Antibody substitutions against a halobacterial NTP transferase domain-containing protein

Target sequence: MCGGRGTRLGAPVEKPLVEVCGRPMLDHVVEALQQSRVETIYAVTSPHTPETRTRASNLELHCIDAPGDGYVSDLGYALDRVLRPVVTVVADLPLLLPDHVDAVVEAAEGGSLTVCVPVARKRSLGSSVDESLVFDYRGTPVCPAGLGVVGADSAQPDESATEHTDEATSEHTDDSDTDSTVYLTTDSRLALNVNRPTDIELAEGGCE

Starting antibody Fv: VH: EVQLQQSGAELVKPGASVKLSCTASGFKSKNNAIHWVKQRPEKGLEWIGRILIGSRETKYDPKFQDKATITADTSSNTAYLQLSSLTSEDTAVYYCAGSVLGSRYYWGQGTTLTVSS VL: DIQMTQSPASLSASVGETVTITCRASGNVYNALAWYQQKQGKSPQLLVYNANKLADGVPSRFSGSGSGTQYSLKINSLQPEDFGSYYCQHNFDPPSTFGGGTKLEIK

Structure prediction before any mutation:
């Protein structure tokens, strides 16, 4: 997912193109995906990120030109155009490793999951935390790492989510229903999303 | 294992057009591209352009933009290089090279084009 | 468009010597740089990709280095099979241009 504008970074370039260790973050993420078990890599871009679209084309990615209606809407647009199961990853994880990708594919076992990191872990590393993404998971504040799998479910996510969310999951379950979709990790590399200038400095300390 | 097989040598007259082919096999990824490279006798390598096999999106070096047209047949994983208005300057070996995500080129055997009256 | 300046254009060396070939890019190529060997009458063969990663089956006497706009290929302890032509290429943004080449000859 490559639609970020980089406004929180104050950078003169689109967020996926912000450099870490002398290379754009997008290039780091693509390299990790290339060295993983995934066979086809798509770049989901928006009209707000034309330079990122050009870079993705130059990286020889299959580009999906999403409407730019926000992350969730654009993800749904992309999911209608790819085969499942599919790994989803944000472009602001410059320390992503191929082993991370392979592990979540294996853990998903054809189903859906979202990788999450405890807020305390991100804070102990000095990583920024987007408080709007924080939620409680079994008594622990967590936030999504931006890595996940959308399973081979034949139902459309929009249709299934609407029906299941409206009828079943919100009334008869506690946090345990979200447990089937949460993959909790304390991995330092997955805890570092680059959203602020200080995150760049931390990421550069972890470059190989 | 990745292999690229190119079409055979061509002898053509000035002013004609020619279409060279390159068939790739053994790529595990659908993110593959075919690049075309020119090498005149005793000269270096010149990148002409490339095509993304899946989307058919192309890029060219500007100096070849009016000379070369790259197309592909996704079902056969075959790319084509069409050269128009041939002159003696087009006499060269033409290579195709397959890549995945812009890295690790896998080269074809080359096709010799001779433009002669 | 990024241009690659490769030097030297030709090089004479003896078996057992160490040689270095350099490429300068007119703009940052972000380590998207490859090195190729080409024997007379043959297709180019990949030696190094991403500036410093050896291709499968390439002897460890070859090494690549550099960043930004300056890159080098080093060949330690030359062997008879190492003589031929060498090219650098960037593949950051199209056009993915090549250096002018280096002809490595036996002394």
């Amino acid at each position: 997912m490559c639609g970020g504008r980089g406004t929180r970074l104050g950078a003169p370039v689109e967020k996926p193109l912000v450099e870490v260790c002398g290379r754009p973050m997008l290039d780091h993420v693509v390299e990790a995906l290339q060295q993983s078990r995934v066979e086809t890599i798509y770049a989901v871009t928006s009209p707000h990120t034309p330079e990122t679209r050009t870079r993705a084309s130059n990286l020889e990615l299959h580009c999906i030109d999403a409407p730019g209606d926000g992350y969730v809407s654009d993800l749904g647009y992309a999911l209608d155009r790819v085969l499942r199961p599919v790994v989803t990853v944000v472009a602001d994880l410059p320390l992503l490793l191929p082993d991370h990708v392979d592990a979540v594919v294996e853990a998903a076992e054809g189903g859906s999951l979202t990788v999450c990191v405890p807020v305390a872990r991100k804070r102990s590393l000095g990583s920024s935390v987007d408080e709007s993404l924080v939620f409680d998971y079994r008594g622990t504040p967590v936030c999504p790492a931006g890595l996940g799998v959308v399973g081979a479910d034949s139902a459309q996510p929009d249709e299934s989510a609407t029906e299941h969310t409206d009828e079943a999951t919100s009334e008869h379950t506690d946090d345990s229903d979200t447990d089937s979709t949460v993959y909790l990790t304390t991995d330092s590399r997955l805890a570092l999303n680059v959203n602020r200038p200080t995150d760049i400095e931390l990421a550069e300390g972890g470059c190989e | 294992e990745v292999q690229l097989q190119q079409s055979g040598a061509e002898l053509v007259k000035p002013g004609a057009s020619v279409k060279l082919s390159c068939t790739a096999s053994g790529f595990k990824s659908k993110n593959n591209a075919i690049h075309w490279v020119k090498q005149r006798p005793e000269k270096g390598l010149e990148w002409i352009g490339r095509i993304l096999i899946g989307s058919r999106e192309t890029k060219y070096d500007p100096k070849f933009q009016d000379k070369a047209t790259i197309t592909a047949d996704t079902s056969s994983n075959t790319a084509y290089l069409q050269l128009s208005s041939l002159t003696s300057e087009d006499t060269a070996v033409y290579y195709c090279a397959g890549s995945v995500l812009g890295s690790r080129y896998y080269w074809g055997q080359g096709t010799t084009l001779t433009v002669s009256s | 468009d990024i241009q690659m300046t490769q030097s030297p254009a030709s090089l004479s060396a003896s078996v057992g010597e160490t040689v270095t070939i350099t490429c300068r890019a007119s703009g940052n190529v972000y380590n998207a740089l490859a090195w190729y060997q080409q024997k007379q009458g043959k297709s180019p063969q990949l030696l190094v990709y991403n500036a410093n990663k050896l291709a499968d089956g390439v002897p460890s006497r070859f090494s690549g280095s550099g960043s930004g706009t300056q890159y080098s290929l080093k060949i330690n302890s030359l062997q008879p099979e190492d003589f031929g032509s060498y090219y650098c290429q960037h593949n950051f943004d199209p056009p993915s241009t090549f250096g002018g080449g280096t002809k490595l000859e036996i002394k």

The site spans two target helices, bearing E31 and Q34 on one and R55 to L59 on the other, plus the neighbouring stretches E39 to I41 and E60 to H62 and a loop around P24. H: and L: mark the antibody's heavy and light chains, each numbered sequentially; unprefixed residues belong to the target. The structures are models, so every binding effect is computed rather than measured. Each mutant is compared with the parent sequence, the best design so far.

Could you assess whether G to L at position H:102, with P to G at L:94, makes a better or worse binder? Prediction: a much worse one. Originally, the H:G102 backbone hydrogen-bonds to E60 and L:P94 rests against N58. The mutant has no reliable modelled placement, so crowding by leucine cannot be distinguished from loosening by glycine.

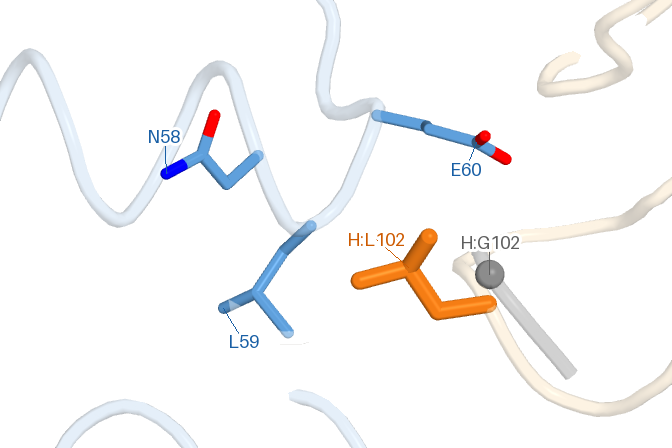
G to L at H:102 near N58, L59 and E60, with the old side chain gray, the new one orange and target residues blue. Only one of the repeated predictions is pictured each time, with dashes for its possible hydrogen bonds; the discussion ignores those that don't recur across predictions.

True or false: K to T at position H:30, with L to I at H:101, changes binding very little. Prediction: false; binding improves. In CDR-H1, threonine keeps the backbone hydrogen bond to H62, and its hydroxyl bonds to T40 and H62, where lysine merely leaned on T40. Isoleucine retains contact with Q34, I41 and L61 but loses a backbone bond to E60. The added bonds may explain the gain, though neither substitution is isolated. This becomes the parent sequence.

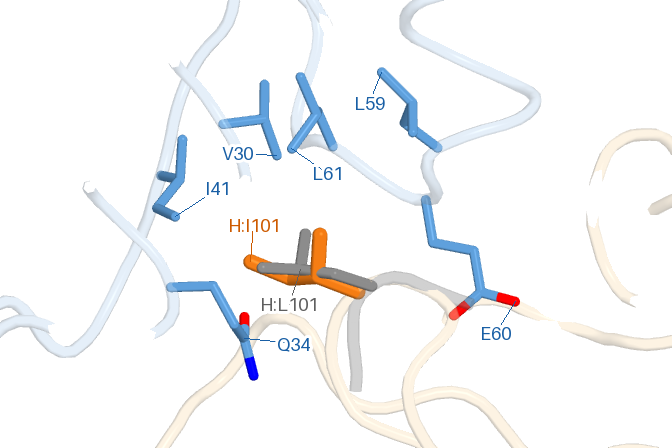
L to I at H:101 beside Q34, I41 and L61.

Is binding better after L to Y at position H:52, or not? Prediction: it is far worse. This CDR-H2 leucine lies against E60, and with tyrosine no dependable pose emerges. The larger, rigid ring probably does not fit.

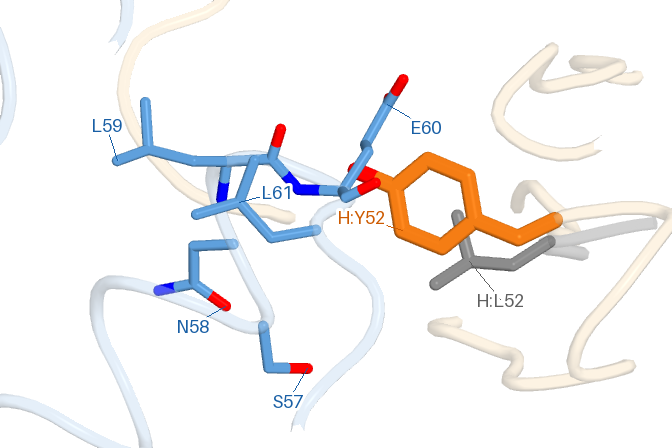
L to Y at H:52, overlaid on the earlier pose near S57 and E60.

Is the binder worse after G to K at position H:54 and V to Y at H:100? Prediction: yes, much worse. Lysine only grazes Y42 and H62. Tyrosine replaces valine's backbone bond to Q34 with packing there and a bond to the E39 backbone. H:K28 gains bonds, but H:T30 loses its backbone bond to H62 and H:I101 leaves Q34, suggesting that added bulk unsettles neighbouring contacts.

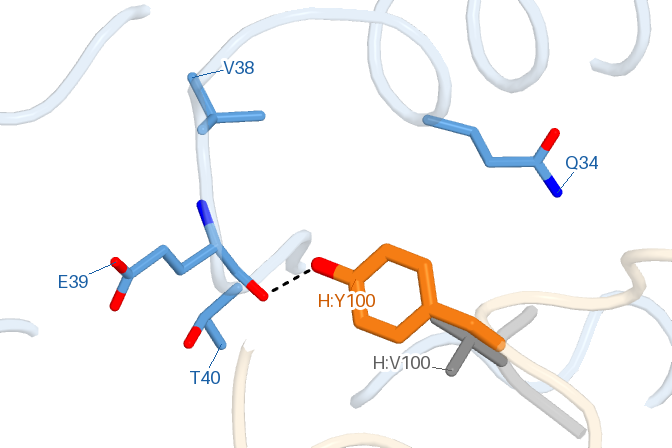
V to Y at H:100 near Q34 and E39.

How do R to S at position H:50 and F to Y at L:92 affect the bound state? Prediction: it is stabilised. Serine gives up arginine's bond to the S57 backbone, while tyrosine keeps phenylalanine's packing and backbone bond with R55. H:K59 now bonds to S57, and H:N31 to the E60 backbone, so the benefit may be indirect. Both substitutions carry forward.

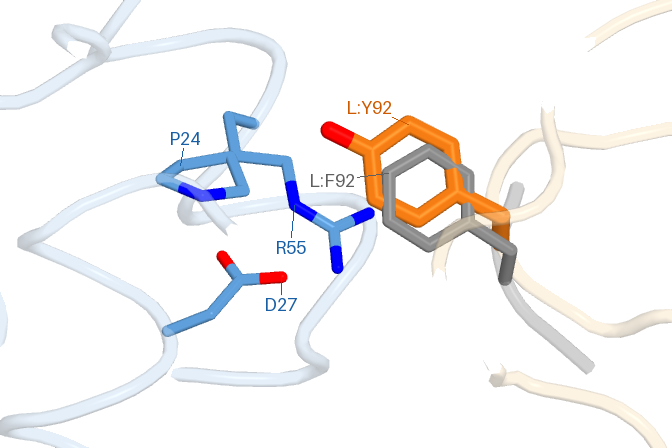
F to Y at L:92 near P24, D27 and R55.

Would the mutant with N to Y at position H:31 and K to N at H:59 bind weaker or stronger? Prediction: much weaker, most likely. H:N31 bonds to the I41 and E60 backbones, and H:K59 to S57 and N58. Neither replacement holds a lasting contact, the antibody shifts, and H:S29 and H:T30 lose bonds. Tyrosine presumably cannot mimic the compact amide, and asparagine may lack lysine's reach.

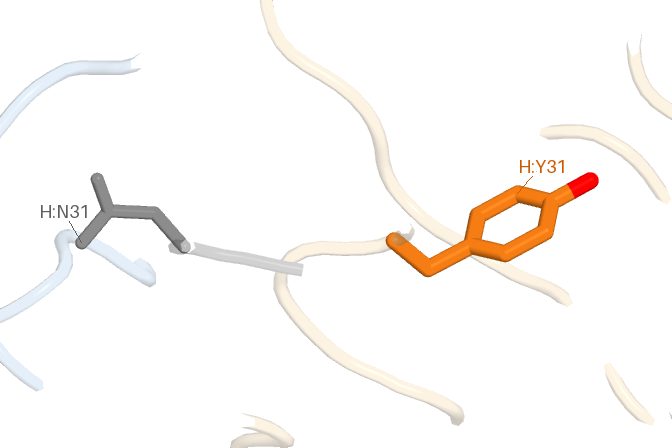
N to Y at H:31, with the old binder overlaid on the new pose and no target residue near enough to draw.

Do T to I at position H:30, V to A at H:100, Y to R at L:92 and P to A at L:94 make a better or worse binder? Prediction: a worse one. Isoleucine trades the hydroxyl's bonds for packing against Y42 and H62, and the alanines lose most or all contact with Q34 and N58. Arginine pairs with D27 but brings positive charge close to R55, whose salt bridge with L:D93 disappears. Any of these could contribute.

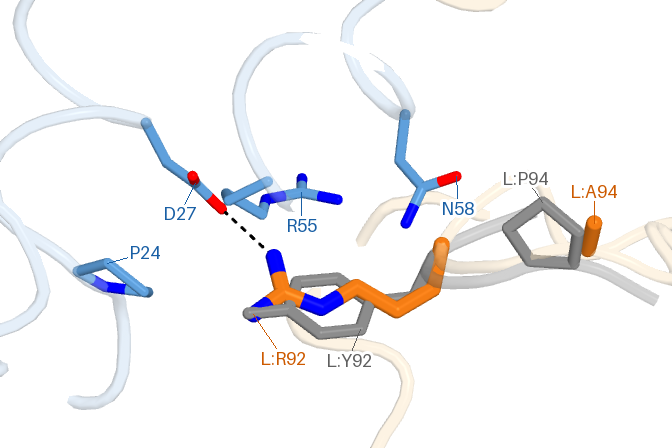
Y to R at L:92 and P to A at L:94 near D27, R55 and N58.

True or false: K to R at position L:53 changes binding very little. Prediction: true. The CDR-L2 lysine forms a salt bridge with E31, whereas arginine only brushes E31 and Q35. That exact pairing seems dispensable here, and the parent sequence stays.

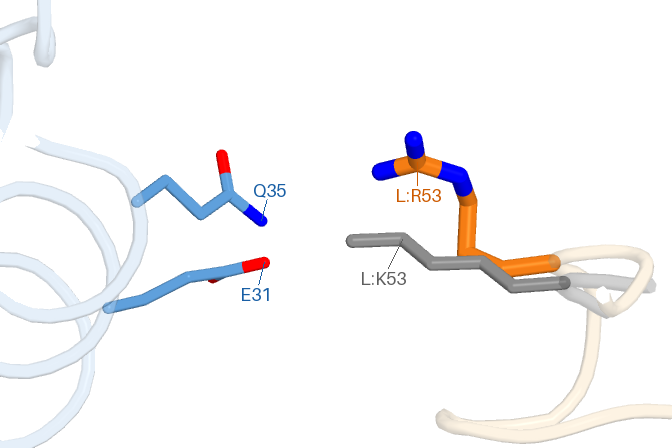
K to R at L:53 near E31 and Q35.

Is binding better after L to I at position H:52 and D to P at L:93? Prediction: no, far worse. The leucine sits against E60 and H62, while the aspartate pairs with R55 and bonds to N58. The mutant finds no convincing pose. Proline removes that charge and constrains CDR-L3, but isoleucine's different branching could also matter.

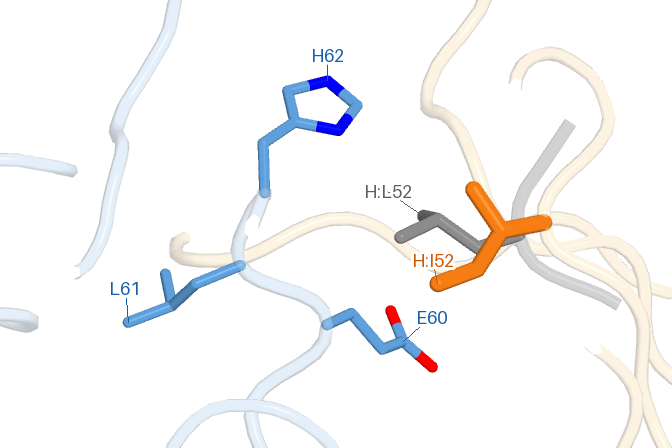
L to I at H:52, overlaid on the earlier pose near E60, L61 and H62.

Does L to F at position H:52 leave a worse binder than the parent sequence? Prediction: yes, it binds worse. The ring meets S57 and E60 instead of E60 and H62, and the antibody moves. Despite new salt bridges to E39 and R53, H:S29 and H:T30 lose hydrogen bonds. As with tyrosine, a ring appears too bulky.

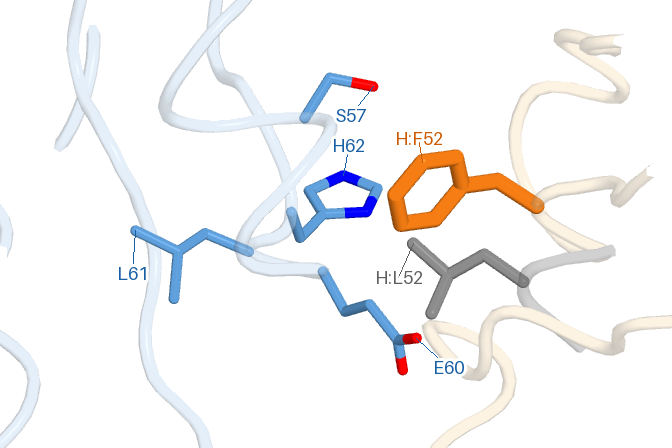
L to F at H:52 near S57, E60 and H62.

What does T to P at position H:30 do to the bound state? Prediction: it is destabilised. Proline has neither a hydroxyl nor a backbone NH, and the bonds to T40 and H62 vanish. H:S29 and H:N31 also lose their bonds to the target backbone, suggesting a disturbance across the loop.

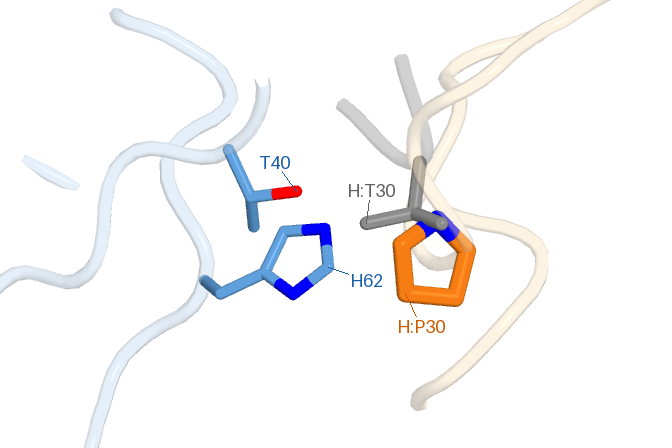
T to P at H:30 near T40 and H62.

Would N to R at position H:31, with G to N at H:102, weaken or strengthen binding? Prediction: weaken it, most likely. Arginine contacts T40 and H62 instead of bonding to the I41 and E60 backbones. The backbone bond from H:102 moves from E60 to Q34, and H:S29 and H:T30 lose bonds. Either larger side chain might displace the loops.

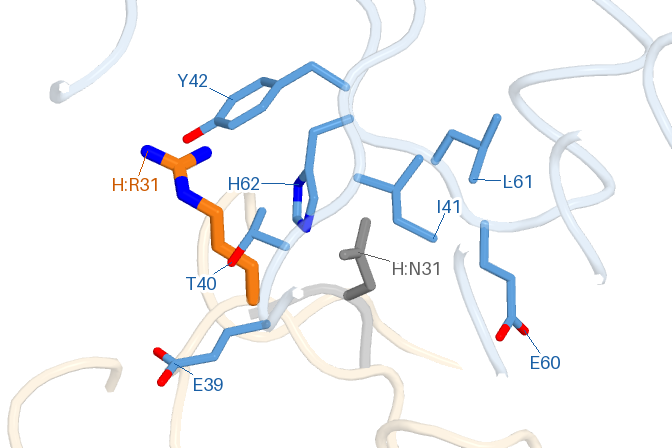
N to R at H:31 near T40, I41, E60 and H62.

Does G to A at position H:102 give a better or worse binder? Prediction: a better one. Alanine keeps the backbone bond to E60, adds one to the L59 backbone and nestles against both residues. H:I101 also regains its bond to E60. A methyl group probably fills a small gap and steadies CDR-H3, where leucine or asparagine may be too large. Alanine joins the parent sequence.

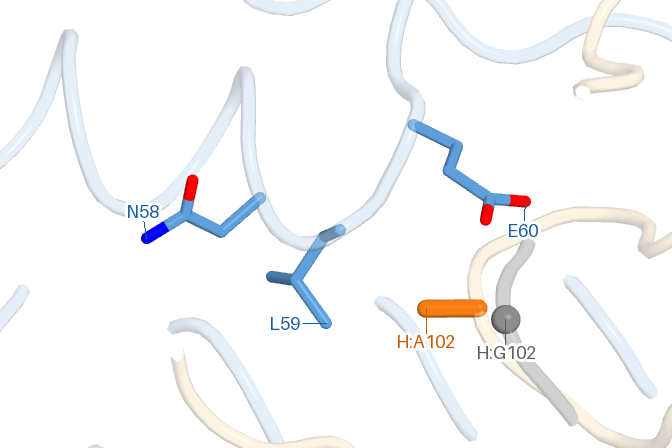
G to A at H:102 beside N58, L59 and E60.

True or false: E to D at position H:57 changes binding very little. Prediction: true. The shorter acid loses glutamate's salt bridge with R53 and bond to S57, while L:Y30 gains contact with R23. The lost links apparently contribute little overall. The parent sequence keeps glutamate.

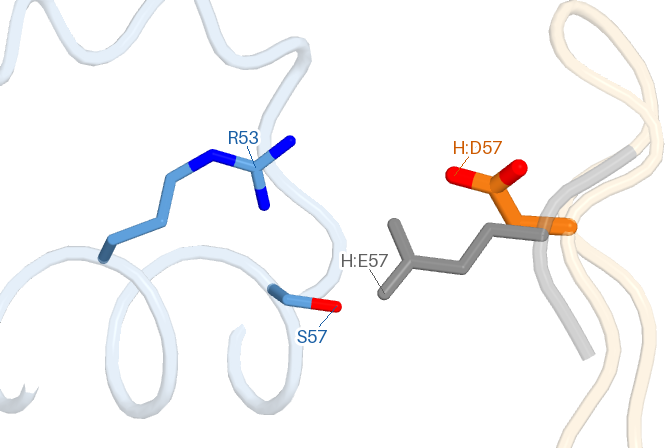
E to D at H:57 near R53 and S57.

Is binding better after S to R at position H:50, R to M at H:104, Y to F at H:105 and K to R at L:53? Prediction: better, yes. The heavy-chain replacements make little or no target contact. L:R53 lies against E31 and Q35 and forms a salt bridge with E31, which lysine now only skims in the parent sequence. L:N50 gains a bond to E31, L:N31 meets R23 and L:Y92 meets P24, though some heavy-chain contacts go. Closer light-chain seating may explain the gain, but L:R53 alone made no clear difference earlier. All four carry forward.

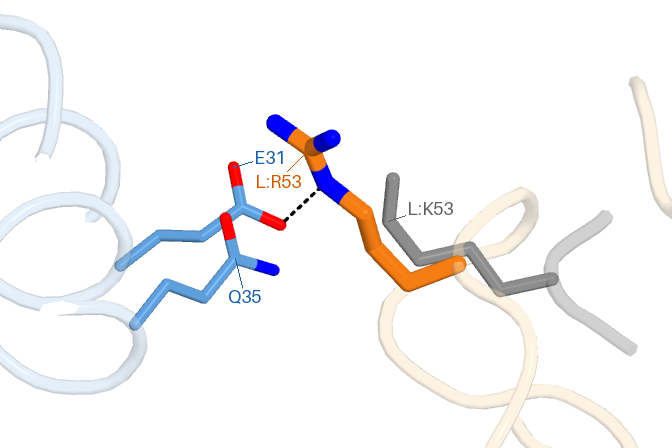
K to R at L:53 beside E31 and Q35.

Is the binder worse after K to G at position H:28 and L to A at H:52? Prediction: no, about the same. A faint contact with E39 and leucine's packing against E60 disappear, as do the H:T30 bonds, while H:I101 gains contact with V30. The contacts do not explain why these losses cost so little. The parent sequence stays.

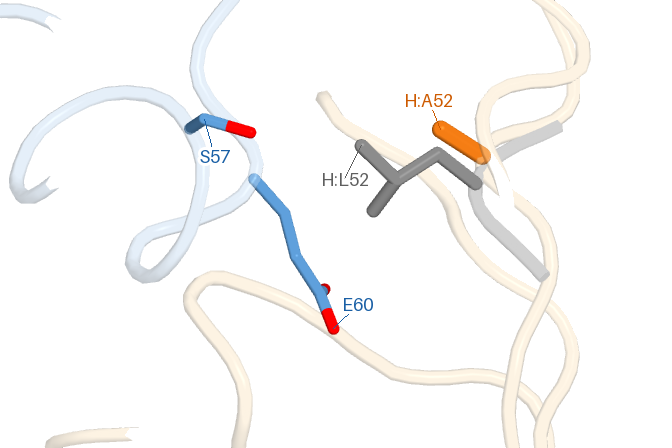
L to A at H:52 near S57 and E60.

How does S to E at position H:99 affect the bound state? Prediction: it is greatly destabilised. Serine hydrogen-bonds to E60, and the mutant has no credible pose. Glutamate would put a larger, negative side chain beside that acid, probably causing repulsion and crowding.

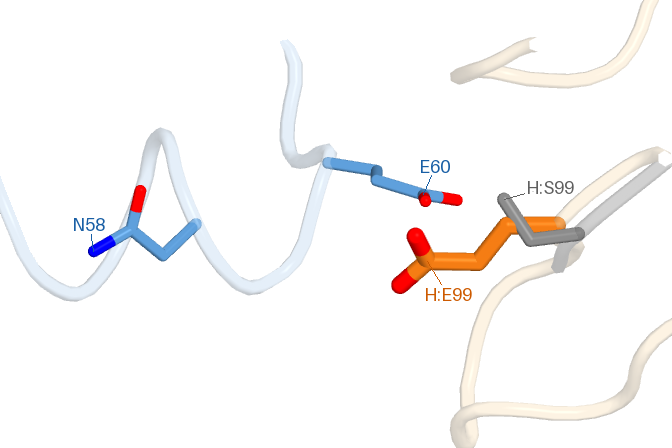
S to E at H:99, overlaid on the earlier pose near N58 and E60.

The best design has a confidently modelled interface and is predicted to bind far better than the start. It carries H:T30, H:I101, H:A102, H:M104, H:F105, L:R53 and L:Y92, with H:50 back to arginine.

Final sequence: VH: EVQLQQSGAELVKPGASVKLSCTASGFKSTNNAIHWVKQRPEKGLEWIGRILIGSRETKYDPKFQDKATITADTSSNTAYLQLSSLTSEDTAVYYCAGSVIASMFYWGQGTTLTVSS VL: DIQMTQSPASLSASVGETVTITCRASGNVYNALAWYQQKQGKSPQLLVYNANRLADGVPSRFSGSGSGTQYSLKINSLQPEDFGSYYCQHNYDPPSTFGGGTKLEIK

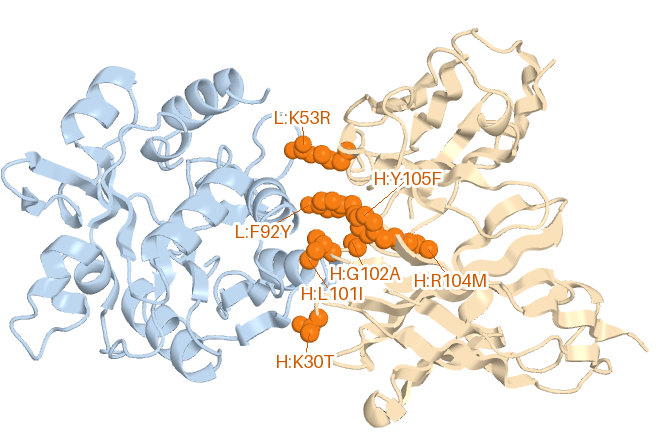
The final complex, with the target pale blue, the binder pale orange and side chains that differ from the start as orange spheres.

The predictions favor compact side chains around E60: a hydrogen-bonding serine at H:99, alanine at H:102 and an aliphatic residue at H:52, with H:I101 against Q34. Along E39 to I41 and H62, they favor the small polar run H:S29, H:T30 and H:N31, although the threonine's bonds are not always essential. On the light chain, the preferred design offers E31 a positive L:R53 and a polar L:N50, sets aromatic L:Y30 and L:Y92 against P24, and meets N58 with L:D93 and L:P94.

The models argue against an acid at H:99, aromatic rings at H:52 and proline at H:30. More tentatively, since these come only in combinations, they disfavor bulk at H:31, H:100 or H:102, proline at L:93 and positive charge beside R55.